User: The target is a TlpA disulfide reductase family protein from Bacillaceae, possibly just one domain: MEQTPSFCLKKYRTDESICLTDYKEKPVLIHLWVAWCPDCIREIPLIEQFHRSISSDDFVILTVNVTGREGTTEQRDKFIKNLSLSVPVLIDEGTTVYDQFGCQSVPTTILLDRKHNIIETYTDRNRFQDILSGISKQLAIRKA

The starting nanobody binder is: EVQLVESGGGLVQAGGSLRLSCVASGITDIRGLMAWYRQPPGNERDWVATIYEGITAYADSVKGRFTVSRDNAKNTLYLQMNSLEPEDTATYYCWDYERNIWGQGTLVTVSS

Folding the sequences together gives this model.
């Protein structure tokens, strides 16, 4: 009953699929977003900056564009281009992954531990400081 | 050689304050992700506070009482600890994420 949903999604503008099981034994942050959402737009640059500051071997960051809740793909595509994002952008199949994680709003950010159990869920009621707190706890649990 | 050296620990009575310092040597700056951890006697090392760029985050048990800051010109990370409680007794360590190095720790003892 406590199993985290698993998924495979295509990476933005590629034929590459990324599956959650590709990151076995690594903590994962999943940020679900849409381009019309001001809180999402404000938070993604912070997530990108943090992603560039850490190794994916230590902590995996994925973003999921929730296409079933998007306004236009043009707005999304322009946003991604303007930021030159290096953090993976995965494309949801409608709202499939969004629904699997029980999301009720955007942005939703989900923190998974090394066993991929959900240990925190963050919404627009949270600040990036809350997310950094969760990330910090997971970074300290590095295996030698 | 890159080293982190903590100082400022000691014996203090409950309700008191201490300021810990962590001086980095052998590197030119400490602008990346840095953190304070503590290890209570007989327990595992617990996260206390993180500073990343201008953003700070704190464990619930210390929020509002502790403040992490840094002085990049002095390559020094600080932890200001106010309203200390006996439960804050621990060896305090600073950590540099990028280099994955820890200091040797500084002991803080809070008596009731």
């Amino acid at each position: 009953m406590e199993q985290t949903p698993s998924f495979c999604l295509k990476k933005y503008r590629t034929d590459e699929s990324i599956c959650l099981t590709d990151y076995k034994e690594k903590p994962v942050l999943i940020h679900l977003w849409v381009a019309w959402c001001p809180d999402c737009i404000r938070e993604i640059p912070l997530i990108e900056q943090f992603h560039r500051s850490i190794s994916s071997d230590d902590f995996v960051i994925l973003t999921v564009n929730v296409t079933g809740r998007e306004g236009t793909t043009e707005q999304r595509d322009k946003f991604i281009k303007n930021l030159s994002l290096s953090v993976p952008v995965l494309i949801d199949e409608g709202t499939t992954v969004y629904d699997q994680f029980g999301c009720q709003s955007v942005p939703t950010t989900i923190l998974l531990d090394r066993k991929h159990n959900i240990i925190e869920t963050y919404t627009d009621r949270n600040r990036f400081q809350d997310i950094l707190s969760g990330i910090s706890k997971q970074l300290a649990i590095r295996k030698a | 050689e890159v080293q982190l050296v903590e100082s400022g620990g000691g014996l203090v009575q409950a309700g008191g304050s201490l300021r810990l310092s962590c001086v980095a040597s052998g590197i030119t700056d400490i602008r990346g992700l840095m953190a304070w951890y503590r290890q209570p006697p007989g327990n595992e090392r617990d996260w206390v506070a993180t500073i990343y760029e201008g953003i700070t985050a704190y464990a619930d048990s210390v929020k509002g009482r502790f403040t992490v800051s840094r002085d990049n010109a002095k390559n020094t990370l600080y932890l200001q600890m106010n309203s200390l409680e006996p439960e804050d007794t621990a060896t305090y360590y600073c950590w540099d994420y990028e280099r994955n190095i820890w200091g040797q720790g500084t002991l803080v003892t809070v008596s009731s």

Where do they meet?

Expert: The site spans two helical stretches of the target, L46 to S53 and F128 to A140, plus loop residues I54, S55, D58 and R142. The binder's CDR1 and CDR2 meet the helices, CDR3 reaches the loops, and framework residues Y37 and W47 add packing. Numbering runs sequentially along each chain, without an antibody scheme. All structures and outcomes here are model predictions, plausible but untested by experiment.

User: What does the binder mutation T50S do in CDR2?

Expert: The modelled interface is about as good as before. Serine keeps threonine's hydrogen bond to target S136 but, lacking the methyl group, loses the packing on L132. That packing seems dispensable, and the parent sequence, the best design so far, stays.

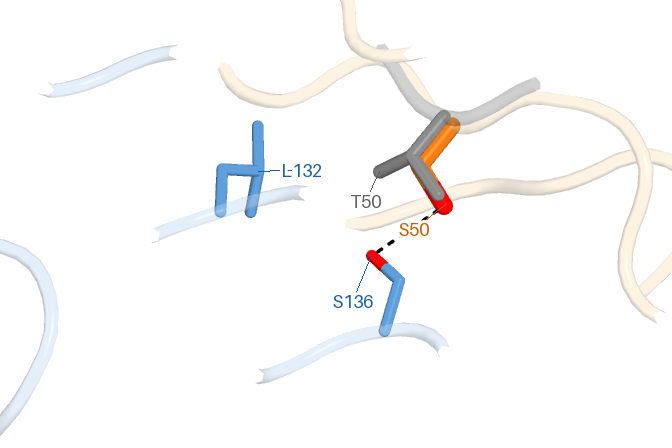
T50S beside target L132 and S136, with the old side chain gray, the new one orange and target residues blue. Throughout, dashed lines are the polar contacts of just the one model drawn; a bond that most other predictions lack is treated as absent in the text.

User: What about E98R in CDR3?

Expert: Predicted affinity increases greatly, and R98 is carried forward. Glutamate has no steady target contact, and arginine only grazes target R142. Elsewhere, binder Y37 moves from target A140 to I141, which binder W102 also reaches, while binder Y52 loses its hydrogen bond to S53 and W95 leaves R142. These contacts do not explain the gain, so the effect may be indirect.

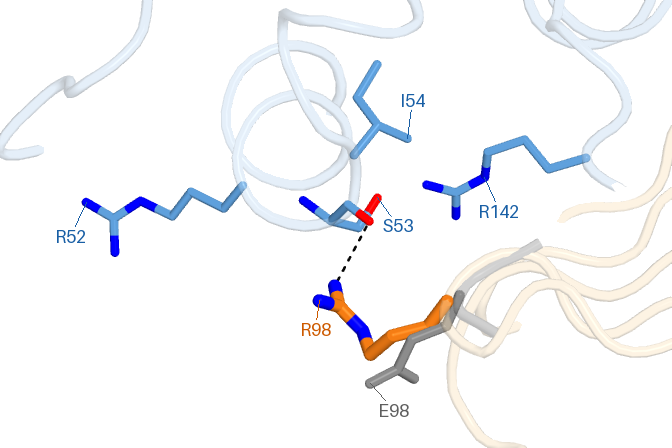
E98R with target R52, S53, I54 and R142.

User: And A57I in CDR2?

Expert: The modelled interface deteriorates sharply. Alanine lies against target L132 and S133, whereas the isoleucine variant cannot be placed reliably. There may be too little room beside the helix for a larger side chain, so A57 stays.

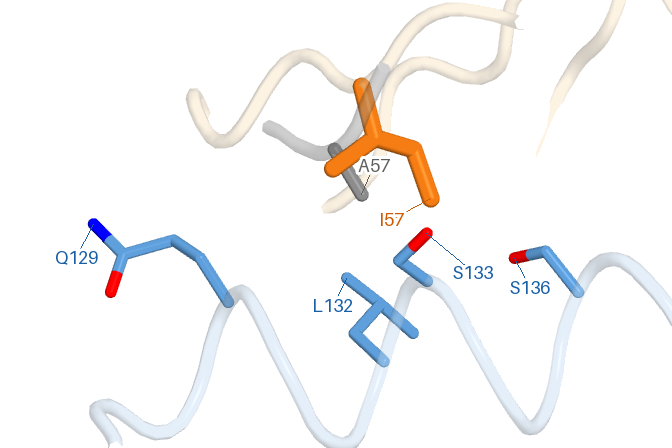
A57I with target Q129, L132, S133 and S136.

User: How does Y52M fare, also in CDR2?

Expert: It is level with the parent sequence by the score and is not kept. Methionine still packs on target Q49 and F50 and adds F128, but gives up tyrosine's hydrogen bonds to the Q49 and F50 backbone. Binder R45 also approaches the like-charged target R142. The extra hydrophobic packing may offset these costs.

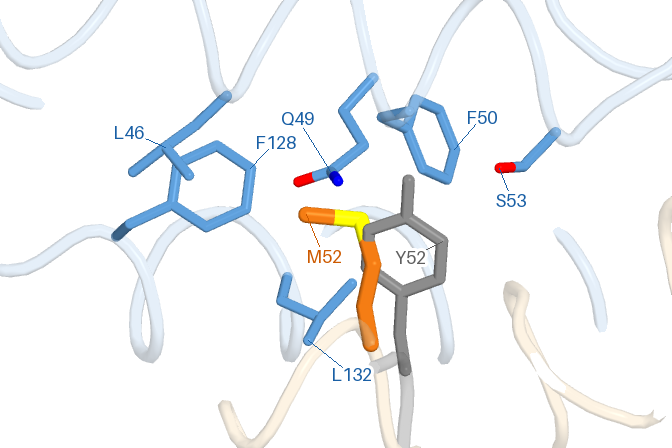
Y52M with target L46, Q49, F50, S53, F128 and L132.

User: What happens with Y97I in CDR3?

Expert: Predicted affinity decreases, so Y97 remains. Tyrosine packs on target I54, D58 and L139, hydrogen-bonds to D58 and the S55 backbone, and makes a backbone hydrogen bond with R142. Isoleucine keeps only the packing on I54 and L139. This partly polar patch probably needs tyrosine's reach and hydroxyl.

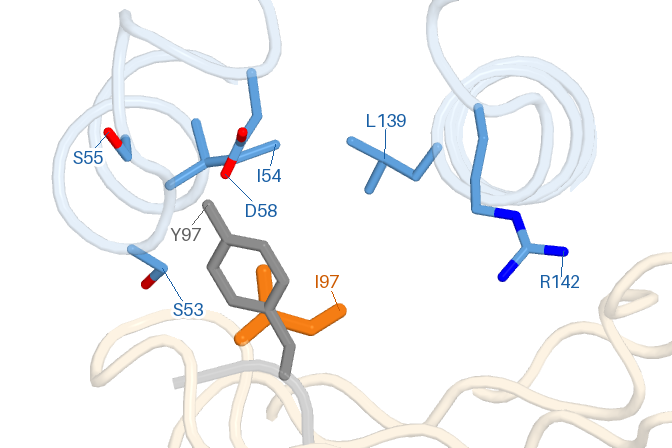
Y97I with target S53, I54, S55, D58, L139 and R142.

User: What does N100D do in the same loop?

Expert: Predicted affinity is essentially unchanged, and the parent sequence stands. Asparagine packs on target R142 and K143 and hydrogen-bonds to their backbone. Aspartate trades those contacts for a salt bridge with R142, apparently an even exchange.

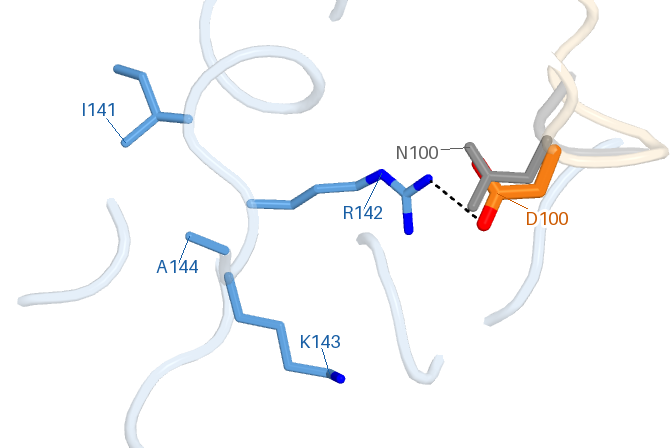
N100D with target I141, R142, K143 and A144.

User: What about T50D in CDR2?

Expert: The modelled interface improves, and D50 joins R98 in the parent sequence. Aspartate keeps the hydrogen bond to target S136 and drops the L132 packing. Binder Y52 now reaches L132 and binder L33 reaches S136, although W47 leaves S136 and Y52 loses its bond to the F50 backbone. Serine also kept the S136 bond, without a gain, so the benefit may come from a stronger, charged acceptor or from the repacking nearby.

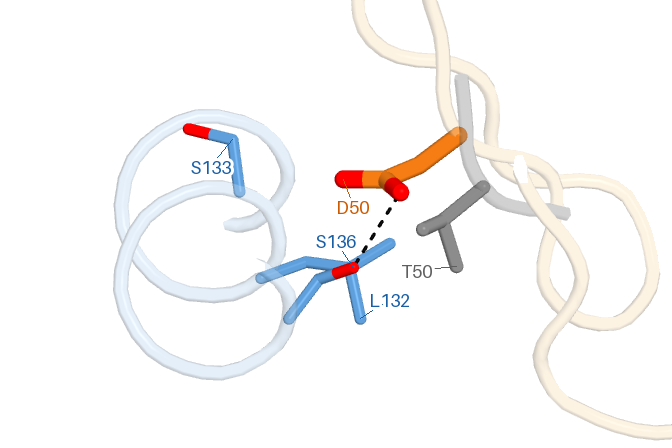
T50D with target L132, S133 and S136.

User: How does N100R compare?

Expert: It is far inferior by the score and is dropped. Asparagine rests on target R142 and A144 in this parent sequence. Arginine forms a salt bridge with target D58 but lies near the positive R142, and the binder shifts, taking its W95 off L139 and A140. Repulsion and lost packing may outweigh the new bridge.

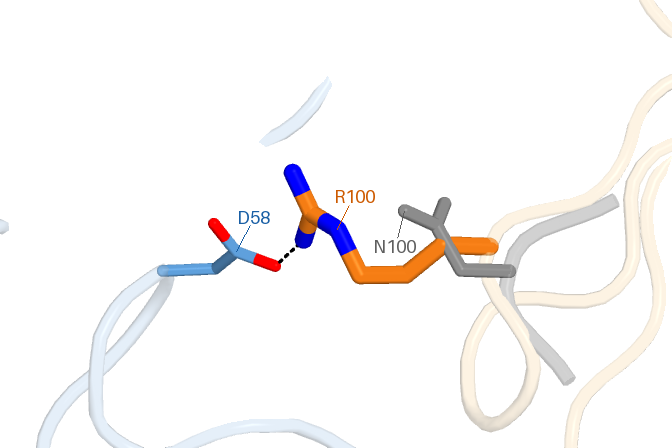
N100R with target D58, the old binder laid onto the new pose.

User: In CDR1, what does L33V do?

Expert: Predicted affinity decreases steeply, so L33 stays. Leucine touches target F50 and S136, spanning the two helical stretches. With valine, no dependable binding arrangement emerges, perhaps because the shorter side chain cannot fill that space.

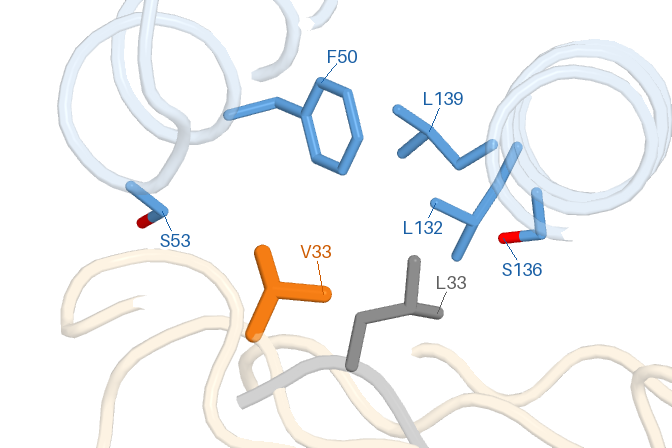
L33V with target F50, S53, L132, S136 and L139.

User: And L33I?

Expert: The modelled interface deteriorates markedly, and leucine is retained. Isoleucine packs on target I54 instead of F50 and S136, while binder D50 picks up L132. The two side chains are equal in size but branch at different points, which suggests that shape matters here.

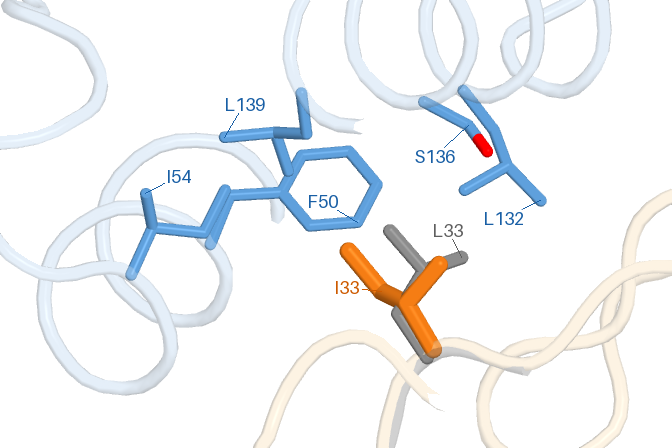
L33I with target F50, I54, L132, S136 and L139.

User: What is the effect of A57Q?

Expert: The variant is much inferior by the score and is discarded. Alanine now touches target Q129, but glutamine leaves the binder's placement uncertain. A flexible polar side chain thus fares like the branched hydrophobic one, pointing to size as the likely limit.

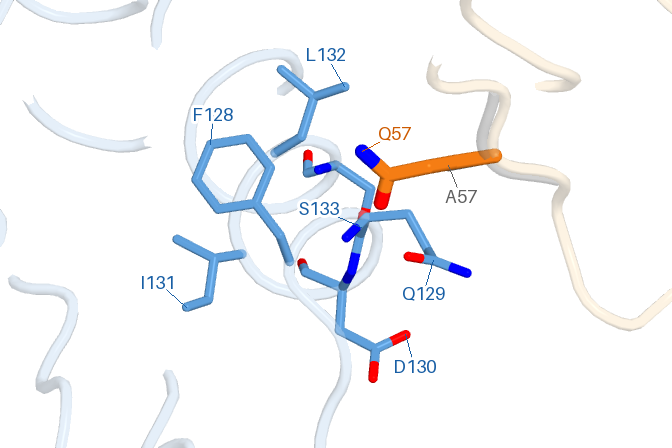
A57Q with target F128, Q129, D130, I131, L132 and S133, the variant laid onto the earlier design's pose.

User: What about Y52W?

Expert: Predicted affinity increases, and W52 enters the parent sequence. Tyrosine packs on target F50, S53 and L132 and hydrogen-bonds to the Q49 backbone. Tryptophan packs on Q49, F50, F128 and L132 and hydrogen-bonds to S53. Methionine also reached F128 without a gain, so the advantage plausibly lies in a broad ring that covers the hydrophobic patch while still offering a hydrogen bond.

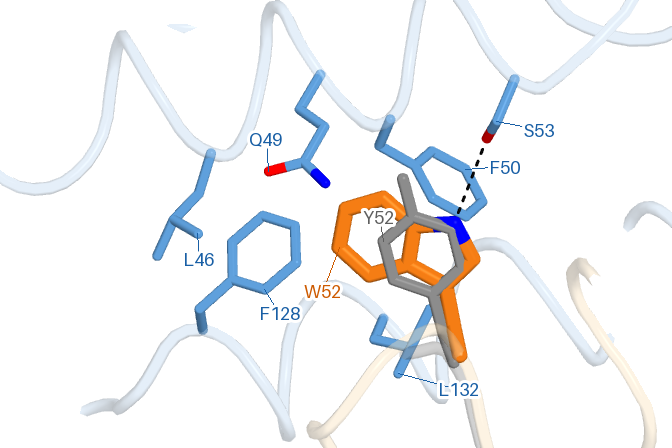
Y52W with target L46, Q49, F50, S53, F128 and L132.

User: How does N100L turn out?

Expert: The modelled interface deteriorates greatly, so N100 stays. Asparagine packs on target R142, whereas leucine lies against target S55 and the binder repositions. Binder L33 gains a backbone hydrogen bond with S53 but leaves S136, and Y37 leaves A140. Together with the aspartate and arginine trials, this suggests that the position suits a short polar side chain.

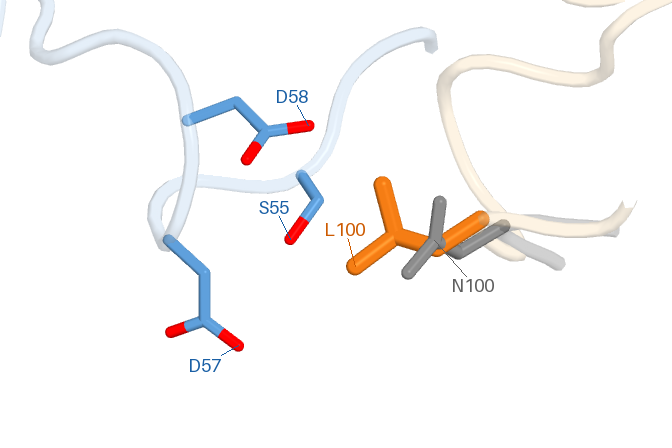
N100L with target S55, D57 and D58, the old binder laid onto the new pose.

User: What does L33Y do?

Expert: Predicted affinity decreases sharply, and the mutation is not kept. Tyrosine retains leucine's packing on target F50, adds L132 and L139, and hydrogen-bonds to S136. However, binder W52 and I55 both lose L132, and A57 moves from Q129 to S133. The ring may gain its contacts by crowding out its neighbors.

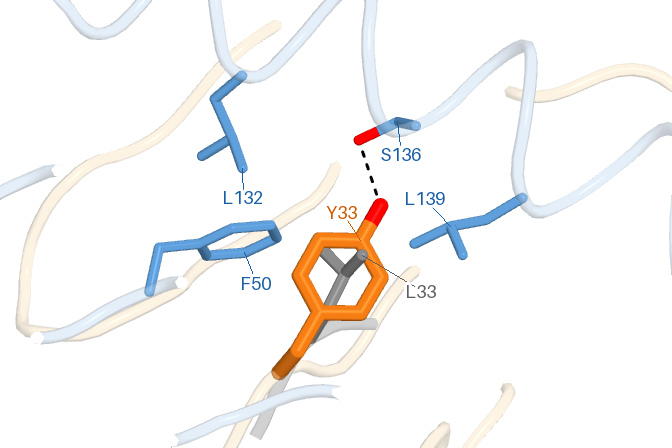
L33Y with target F50, L132, S136 and L139.

User: And E53L in the binder's CDR2?

Expert: The two versions are about equal by the score, so glutamate remains. It only brushes target Q49, while leucine packs against it, and binder N100 loses its contact with R142. Position 53 seems peripheral, with little to gain from this packing.

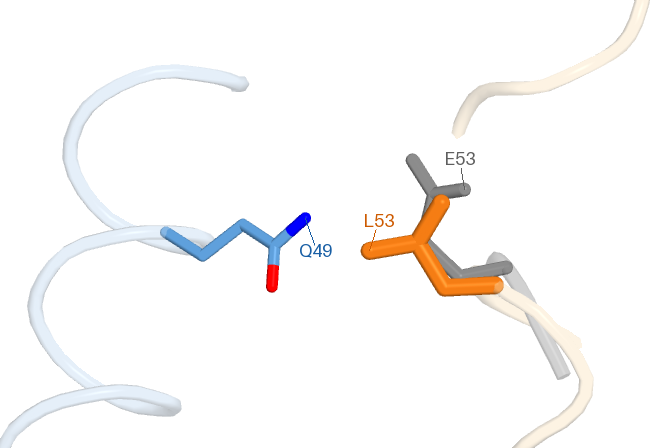
E53L with target Q49.

User: What does N100D do now that the parent sequence has D50 and W52?

Expert: Predicted affinity again holds steady, and N100 is kept. Packing on target R142 gives way to a salt bridge with it. Exposed charges pay a price for shedding water, which may cancel the attraction.

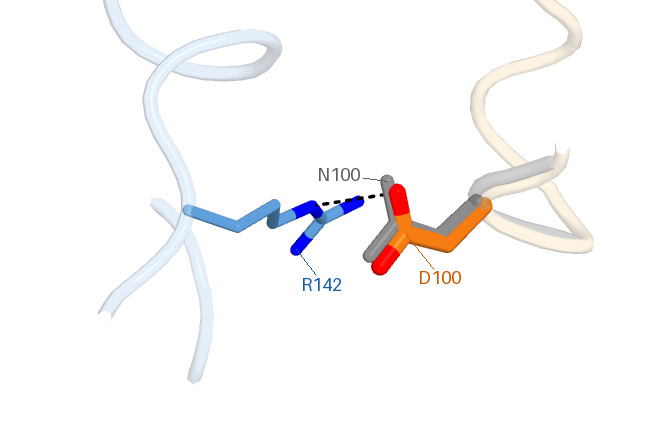
N100D with target R142.

User: What about W95Y in CDR3?

Expert: The modelled interface deteriorates substantially, so W95 stays. Tryptophan packs on target L139 and A140, but tyrosine makes no lasting target contact. The binder shifts, and its L33, W47 and W52 lose S136, S133 and L132, respectively. The larger ring probably helps seat the whole nanobody.

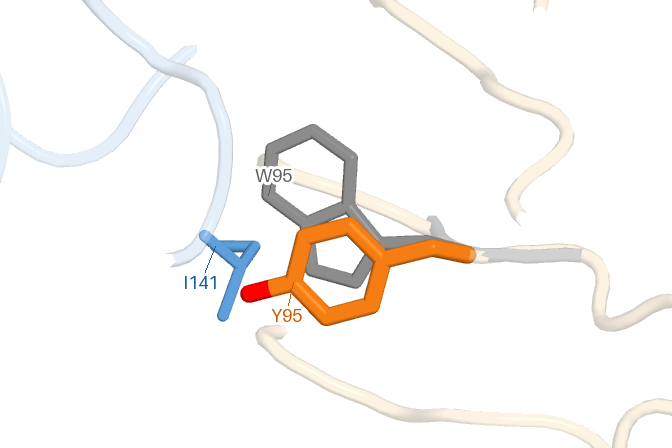
W95Y with target I141.

User: Which design is best overall?

Expert: The one carrying T50D, Y52W and E98R, which is far superior to the start by the score and has a confidently predicted interface. Its sequence is: EVQLVESGGGLVQAGGSLRLSCVASGITDIRGLMAWYRQPPGNERDWVADIWEGITAYADSVKGRFTVSRDNAKNTLYLQMNSLEPEDTATYYCWDYRRNIWGQGTLVTVSS

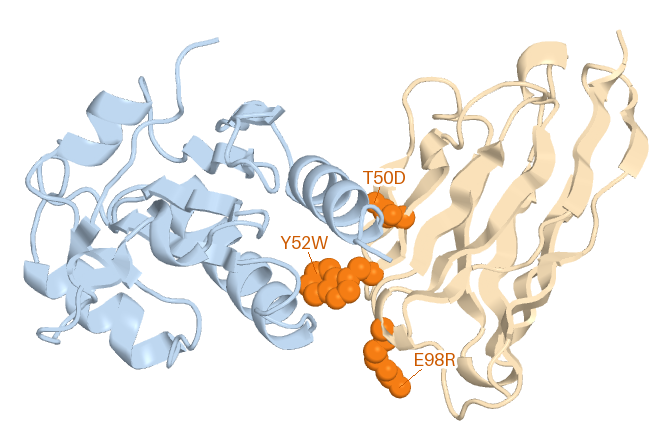
The whole final complex, with the target pale blue, the binder pale orange and side chains that differ from the start as orange spheres.

User: What does this target want from a binder?

Expert: The predictions favor closely fitted hydrophobic side chains on the helices, with selected hydrogen bonds around them. Binder W52 covers target F50, F128 and L132, with binder I55 alongside. Leucine at 33 spans target F50 and S136, tryptophan at 95 covers L139 and A140, and framework Y37 and W47 extend the packing along that helix.

For polar contacts, they favor aspartate at binder position 50 facing target S136, tyrosine at 97 reaching target D58 and the S55 backbone, and asparagine or aspartate at 100 beside target R142. Arginine at 98 brings the largest predicted gain, though its contacts do not show why.

They disfavor enlarging binder A57, replacing L33 with valine, isoleucine or tyrosine, making W95Y or Y97I, and placing arginine or leucine at 100. A new contact or salt bridge seems of little use when it costs the surrounding fit.